The target is a macro domain-containing protein with this sequence: MQFPTPPTGTIFVFGSNLAGRHGKGAALTAVRRHGAIPGQGEGLQGQSYGIPTKDERIATLSLDRIEWHVIRFVEFAIDNPQLRFFVTRIGCGLAGYDDDEIAPFFKDAPENCMLPAGWRS

The starting binder is a nanobody, numbered sequentially along its chain: EVQVVESGGGLVQPGGSLRLSCAASGFSSSVVIKYMGWYRQAPGNQHERVAIIGLGGRTMYPDSVKGRFTISRDNAKNTGYLQMNSLKSEDTAVYYCAALLHLVGWKRYWGQGTQVTVSS

The two are predicted to dock like this:
């Protein structure tokens, strides 16, 4: 049984696709620097956490679907107060949404979440 | 003190229906339940999220129950419901309700669970 490196810093939270094809943007950074697992689209993976913003065919999810996955992340963050999370601007890069469309999904994120500038106000 | 109480479980035949209720209490009327969710756990398995409903009424379900289960909420009563139709033996589990709300901080409050058994 191989174990991931224990967290020594912040969990890198990135926008993913449901297939776990981490080939561009923050997802590629997550694979290269934070232990993200190719083939795993959602959840904790190494020192990173995937929030799906695209489906298995790399098509952008509707805002409803993204909110569902953000809720799962918020639940995970609430359940793990010993972890810290650095949240990137998920959904606002390649998926194409504006900050003001995504940021409201995080307004109730717990204090162990470091959100993009302006997303907590 | 916050309480979350499930009810409505029982024994039902395959193809049958059950409606579960989840009543949350023990907090000021100014406190809003942000999310309510239903989870289930069969013996020896990890628990599975089977429905969630947000404050704005948005719902979501995994493929295993989509089209068969419907979550709803009555915000005036701080009560959530899970309508389970076309039940299968694989739906047999203890069903738990959880409510996310903010008192001192954000916390999920869990019920005790209610047993659903689908058996002929």

Every structure and binding outcome described here is computed rather than measured.

Trial 1 makes the replacement W106->L in the binder's CDR3 loop, and the variant is predicted to bind far more tightly than the starting design. The tryptophan lies against target I78 and D108 and hydrogen bonds to the D108 backbone, while leucine keeps only the contact with I78. Elsewhere, binder Y35 trades target I71 for a hydrogen bond with target E75, and binder Y39 also settles against E75. A smaller hydrophobic side chain may let the whole binding face seat better. This variant becomes the working design.

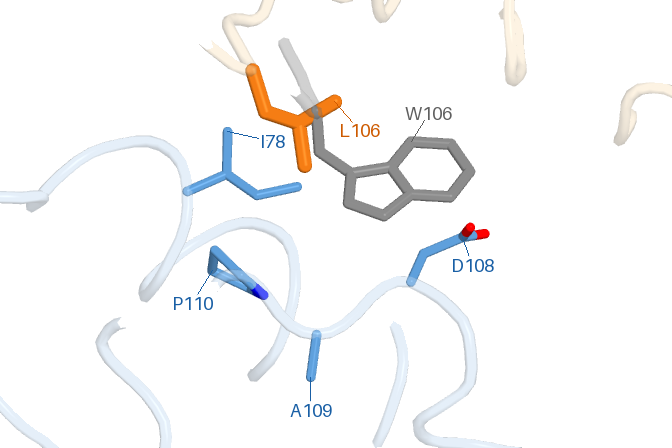
W106->L is shown with target I78, D108, A109 and P110, with the old side chain in gray, the new one in orange and target residues in blue. Only one of the repeated predictions is pictured each time, with dashes for its possible hydrogen bonds; a bond that most other predictions lack is treated as absent in the text.

Trial 2 tests R108->H, also in CDR3, and predicted binding is sharply reduced. Binder R108 rests against target E75 and forms salt bridges with E75 and D79, acidic residues one helical turn apart. Histidine is shorter and mostly uncharged at neutral pH, so it probably cannot bridge them. The variant has no reliable placement on the target, and the working design keeps its arginine.

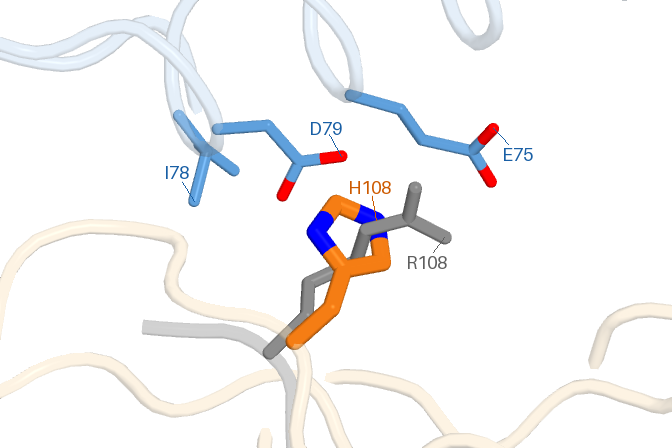
R108->H is overlaid on the working design's pose, beside target E75, I78 and D79.

Carrying M60->L in CDR2, the binder of trial 3 is predicted to bind better than the working design. Methionine touches target E67, W68 and I71. Leucine stays against E67 and W68 but exchanges I71 for target D64. Its branched, less flexible side chain may fit beside the tryptophan ring while giving up less freedom on binding. The replacement is carried forward.

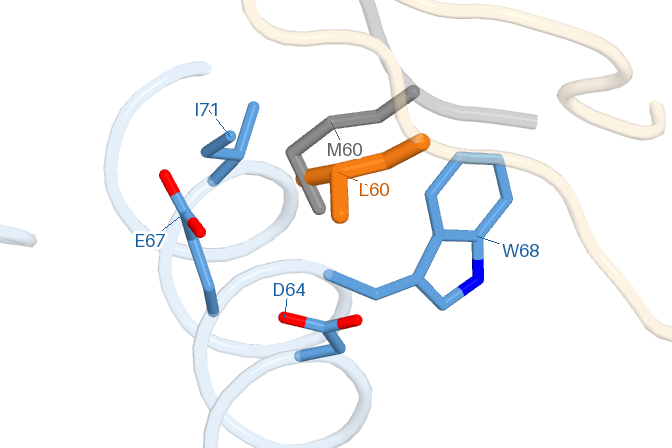
M60->L appears with target D64, E67, W68 and I71.

Trial 4 combines a CDR2 and a CDR3 replacement, Y61->V/R108->N, and the model suggests that affinity ends up far lower than before. Binder Y61 only grazes target R65 and W68, whereas binder R108 holds the salt bridges to target E75 and D79. No dependable complex emerges for the variant. Losing the positive charge to a short, neutral asparagine is the likelier cause, given trial 2, but the effects of the two replacements cannot be separated. Neither is kept.

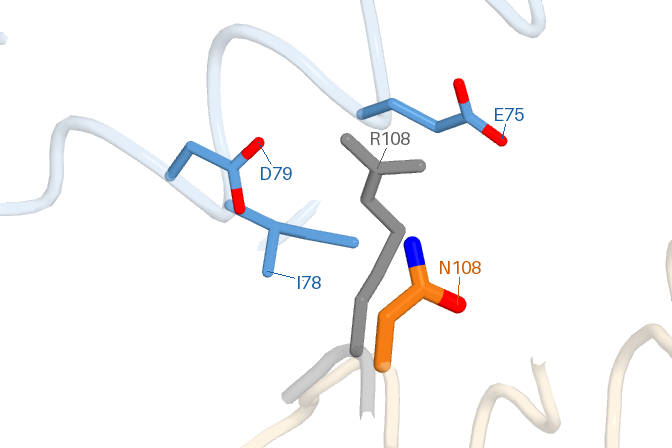
R108->N is shown beside target E75, I78 and D79.

When trial 5 introduces K34->N in CDR1, the modelled complex is about as tight as before. The lysine forms a salt bridge with target D108, which asparagine only brushes, and binder L106 loses a contact with target P110. This salt bridge appears to be worth little, perhaps because water satisfies both charges nearly as well. The working design retains K34.

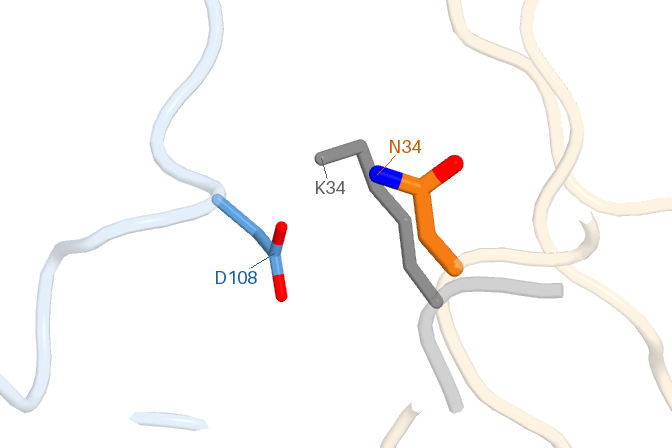
K34->N is drawn with target D108.

In trial 6, the R108->W variant is predicted to bind much less tightly than the working design. Tryptophan lies against target E75 and I78, but the salt bridges to target E75 and D79 are gone. Binder Y35 also shifts from target E75 toward I71 and K107, and binder I52 loses touch with target W68. A broad aromatic surface seems a poor substitute for positive charge at this acidic patch, and the replacement is dropped.

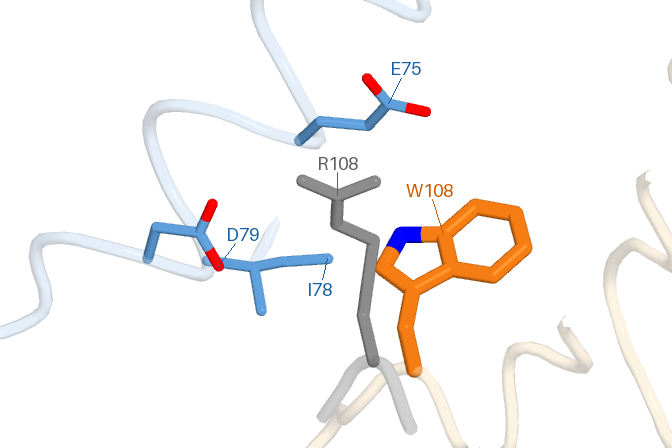
R108->W appears alongside target E75, I78 and D79.

Trial 7 alters CDR2 with I52->Y/L60->Q, after which computed binding falls steeply. Binder I52 sits against target W68 and I71, while tyrosine keeps only I71. Glutamine at binder position 60 stays on target E67 and W68 and adds a hydrogen bond to E67, but loses target D64. Framework residue R49 of the binder gains a salt bridge with target E75. The new polar bonds may fail to repay a poorer hydrophobic fit around W68, although neither replacement can be blamed alone. Both are discarded.

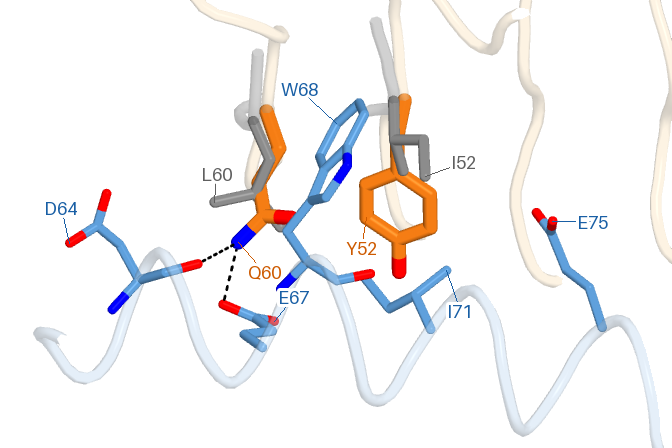
I52->Y/L60->Q is shown with target D64, E67, W68, I71 and E75.

With L55->D/L100->I, in CDR2 and CDR3 respectively, the binder of trial 8 improves on the working design in predicted binding. Binder L55 has no lasting contact with the target, but aspartate there forms a salt bridge with K107 in a target loop. Binder L100 touches target I78 and D108, and isoleucine keeps only I78. Meanwhile, binder Y35 moves its hydrogen bond from target E75 to target D108. The new charge pair is a plausible source of the gain, but so is a better fit against I78. Both replacements enter the working design.

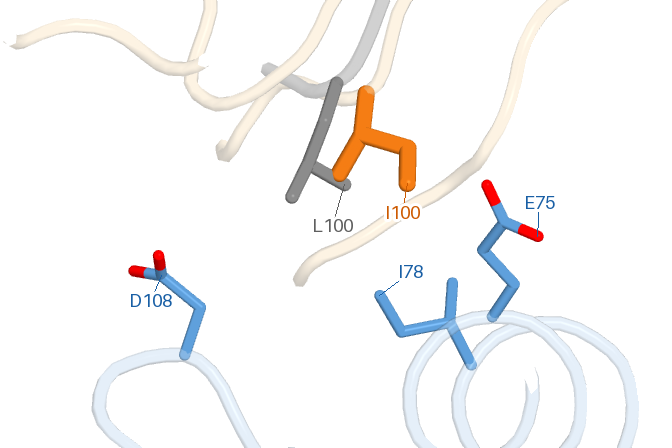
L100->I is drawn beside target E75, I78 and D108.

For trial 9, the model suggests that L60->Y leaves affinity lower than before. Tyrosine keeps leucine's contacts with target E67 and W68, reaches target I71 and hydrogen bonds to E67, while binder L106 slips off target P110. These contacts do not readily explain the decline. One possibility is that the site prefers a compact, nonpolar side chain, which would also fit the results with methionine and glutamine. Leucine stays.

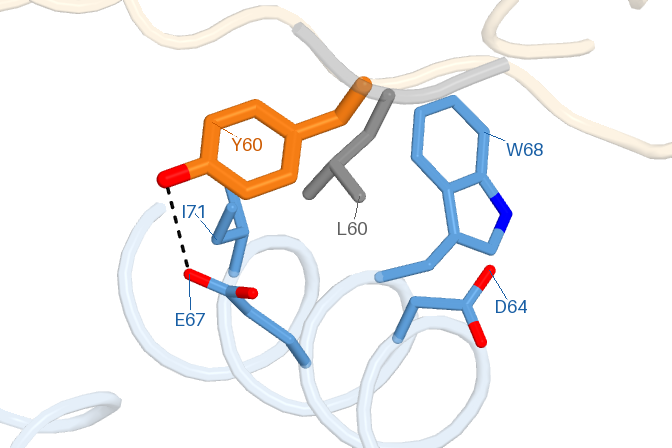
L60->Y appears with target D64, E67, W68 and I71.

When Y35->F is introduced into CDR1 in trial 10, the complex is predicted to be about as tight as that of the working design. Both rings lie against target I71 and D108, but phenylalanine lacks the hydroxyl that hydrogen bonds to D108. That bond seems to add little, as often happens when polar groups must give up water to pair with each other. The working design keeps Y35.

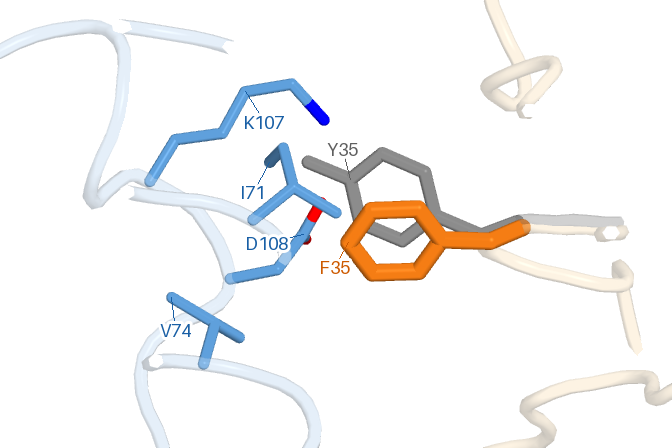
Y35->F is shown among target I71, V74, K107 and D108.

Trial 11 gives the Y35->F/V104->G variant, which is expected to bind about as tightly as the working design. This time phenylalanine touches only target I71, giving up both the packing and the hydrogen bond with target D108. Binder position 104, in CDR3, makes no consistent contact as either valine or glycine. The link between binder Y35 and target D108 again looks dispensable, and neither replacement is adopted.

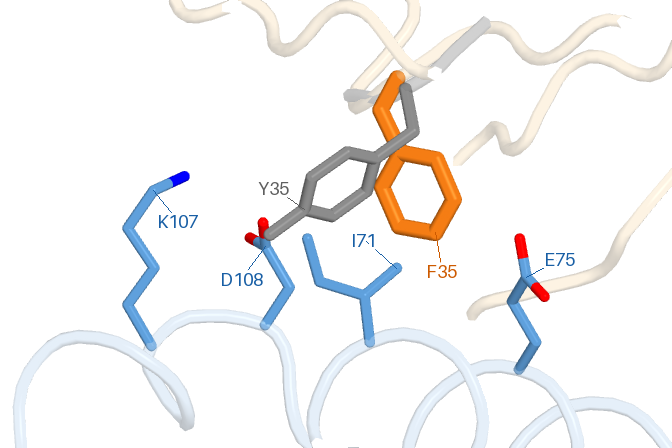
Y35->F is drawn with target I71, E75, K107 and D108.

Trial 12 returns to R108->H, now on the updated working design, and predicted binding is again greatly reduced. Arginine pairs with target E75 and D79, whereas the histidine variant cannot be placed with any certainty. The replacements adopted at binder positions 55, 60 and 100 apparently do not make up for losing that pairing, so R108 remains.

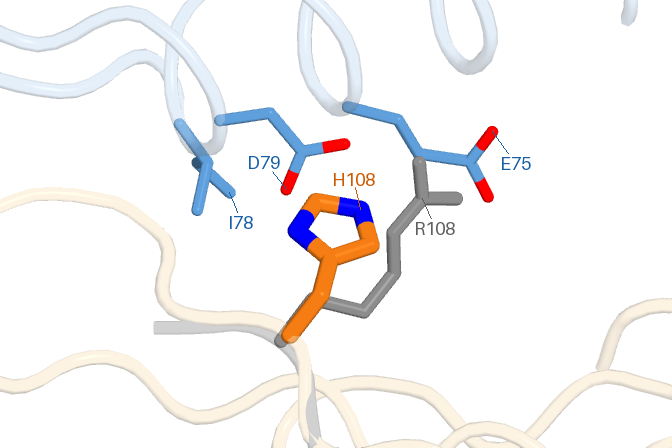
R108->H is superimposed on the working design's pose, with target E75, I78 and D79.

Carrying G54->F/I100->V, in CDR2 and CDR3, the binder of trial 13 is predicted to bind less well than the working design. Glycine has no stable contact, and phenylalanine reaches target I71. Valine, one carbon smaller than isoleucine, now only skims target I78. Binder K34 and Y35 both let go of target D108, with Y35 turning to target E75. Thinner packing on I78 could be responsible, as could a shift forced by the new ring. The pair is set aside.

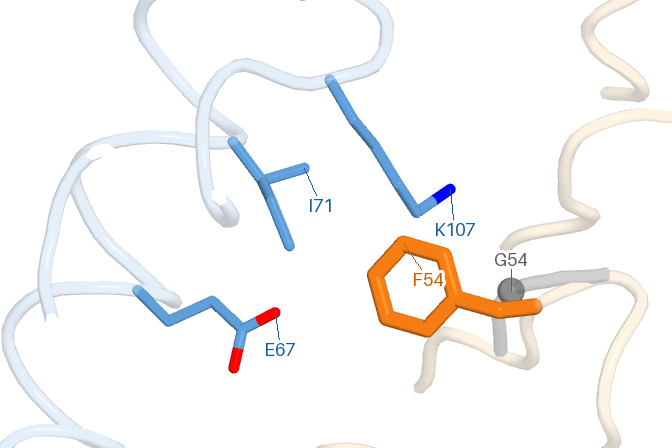
G54->F appears beside target E67, I71 and K107.

In trial 14, the model suggests that V31->I in CDR1 leaves affinity about where it was. Neither side chain engages the target in a sustained way, so the extra carbon presumably has nothing to press against. The working design keeps V31.

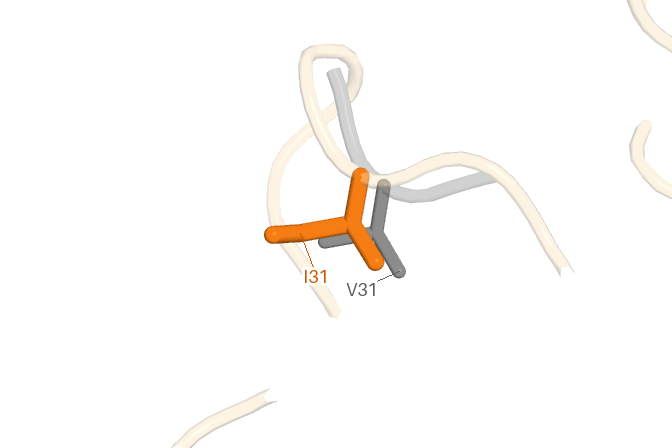
V31->I is shown with no target residue near enough to draw.

When trial 15 introduces Y35->E, the predicted strength of the complex is essentially no different. The tyrosine's contacts with target I71 and D108 disappear, and glutamate lies against target E75, bringing negative charges close together. That would ordinarily be unfavorable, and the contacts do not explain why it is tolerated. Together with the phenylalanine variants, the result suggests that binder position 35 is permissive. Tyrosine is retained.

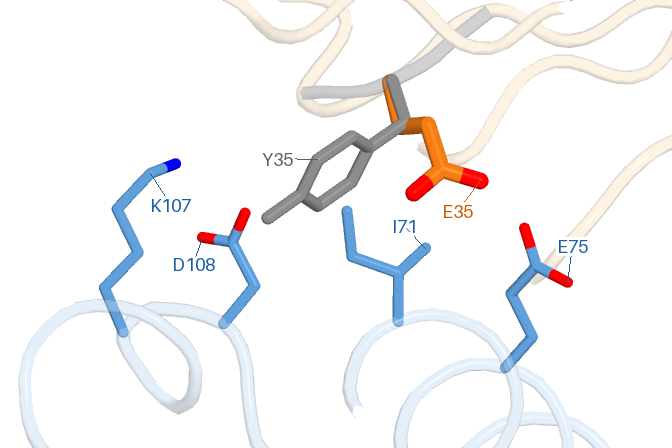
Y35->E is drawn among target I71, E75, K107 and D108.

In trial 16, the R108->P variant is predicted to bind far less tightly than the working design. Proline has neither the charge nor the reach for arginine's salt bridges to target E75 and D79, and its ring may also distort the CDR3 backbone. The prediction yields no trustworthy bound arrangement, and the replacement is rejected.

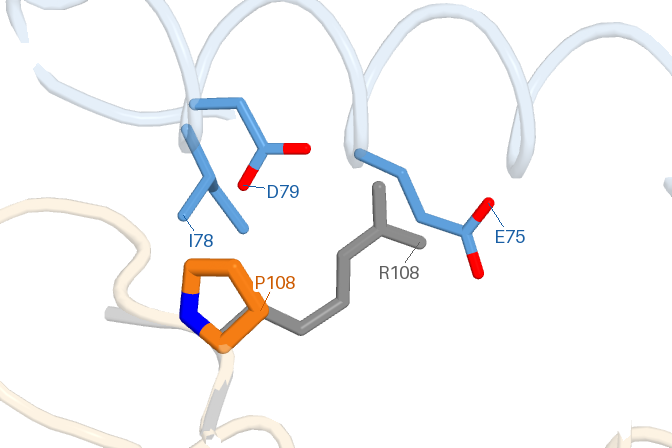
R108->P is laid over the working design's pose, next to target E75, I78 and D79.

The best design overall is the one from trial 8, carrying L55->D/M60->L/L100->I/W106->L. Its interface is modelled with confidence, and it is predicted to bind far better than the starting nanobody.

Its sequence is: EVQVVESGGGLVQPGGSLRLSCAASGFSSSVVIKYMGWYRQAPGNQHERVAIIGDGGRTLYPDSVKGRFTISRDNAKNTGYLQMNSLKSEDTAVYYCAAILHLVGLKRYWGQGTQVTVSS

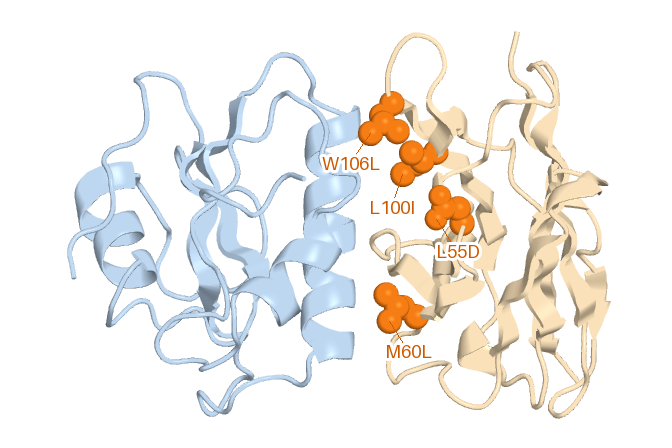
The whole final complex is shown with the target in pale blue, the binder in pale orange and the side chains that differ from the start as orange spheres.

Above all, the predictions favor arginine at binder position 108, where its length and positive charge suit target E75 and D79. Every variant that gives it up fares far worse.

They also favor medium-sized aliphatic side chains along the target's exposed hydrophobic residues. Binder I52 and L60 cover the area around target W68 and I71, while binder I100 and L106 meet target I78, with L106 extending to target P110. The leucines at 60 and 106 are each supported by a single replacement, whereas the evidence for the isoleucines comes from paired changes.

Around these contacts, the favored design matches charges, setting binder D55 against target K107 and binder R58 against target E67, though neither pairing is tested alone. The binder's framework contributes untested contacts too, with Y39 hydrogen bonding to target E75 and with R49 and P62 resting on target W68. Binder positions 31, 34, 35 and 104 tolerate the replacements tried.

The predictions argue against removing the charge at binder position 108 and against large aromatic rings at 60 or 106. Less certainly, they disfavor rings at 52 or 54, glutamine at 60 and a smaller side chain at 100. An added hydrogen bond is no guarantee of tighter predicted binding to this target, which seems to reward a close hydrophobic fit beside a well-placed arginine.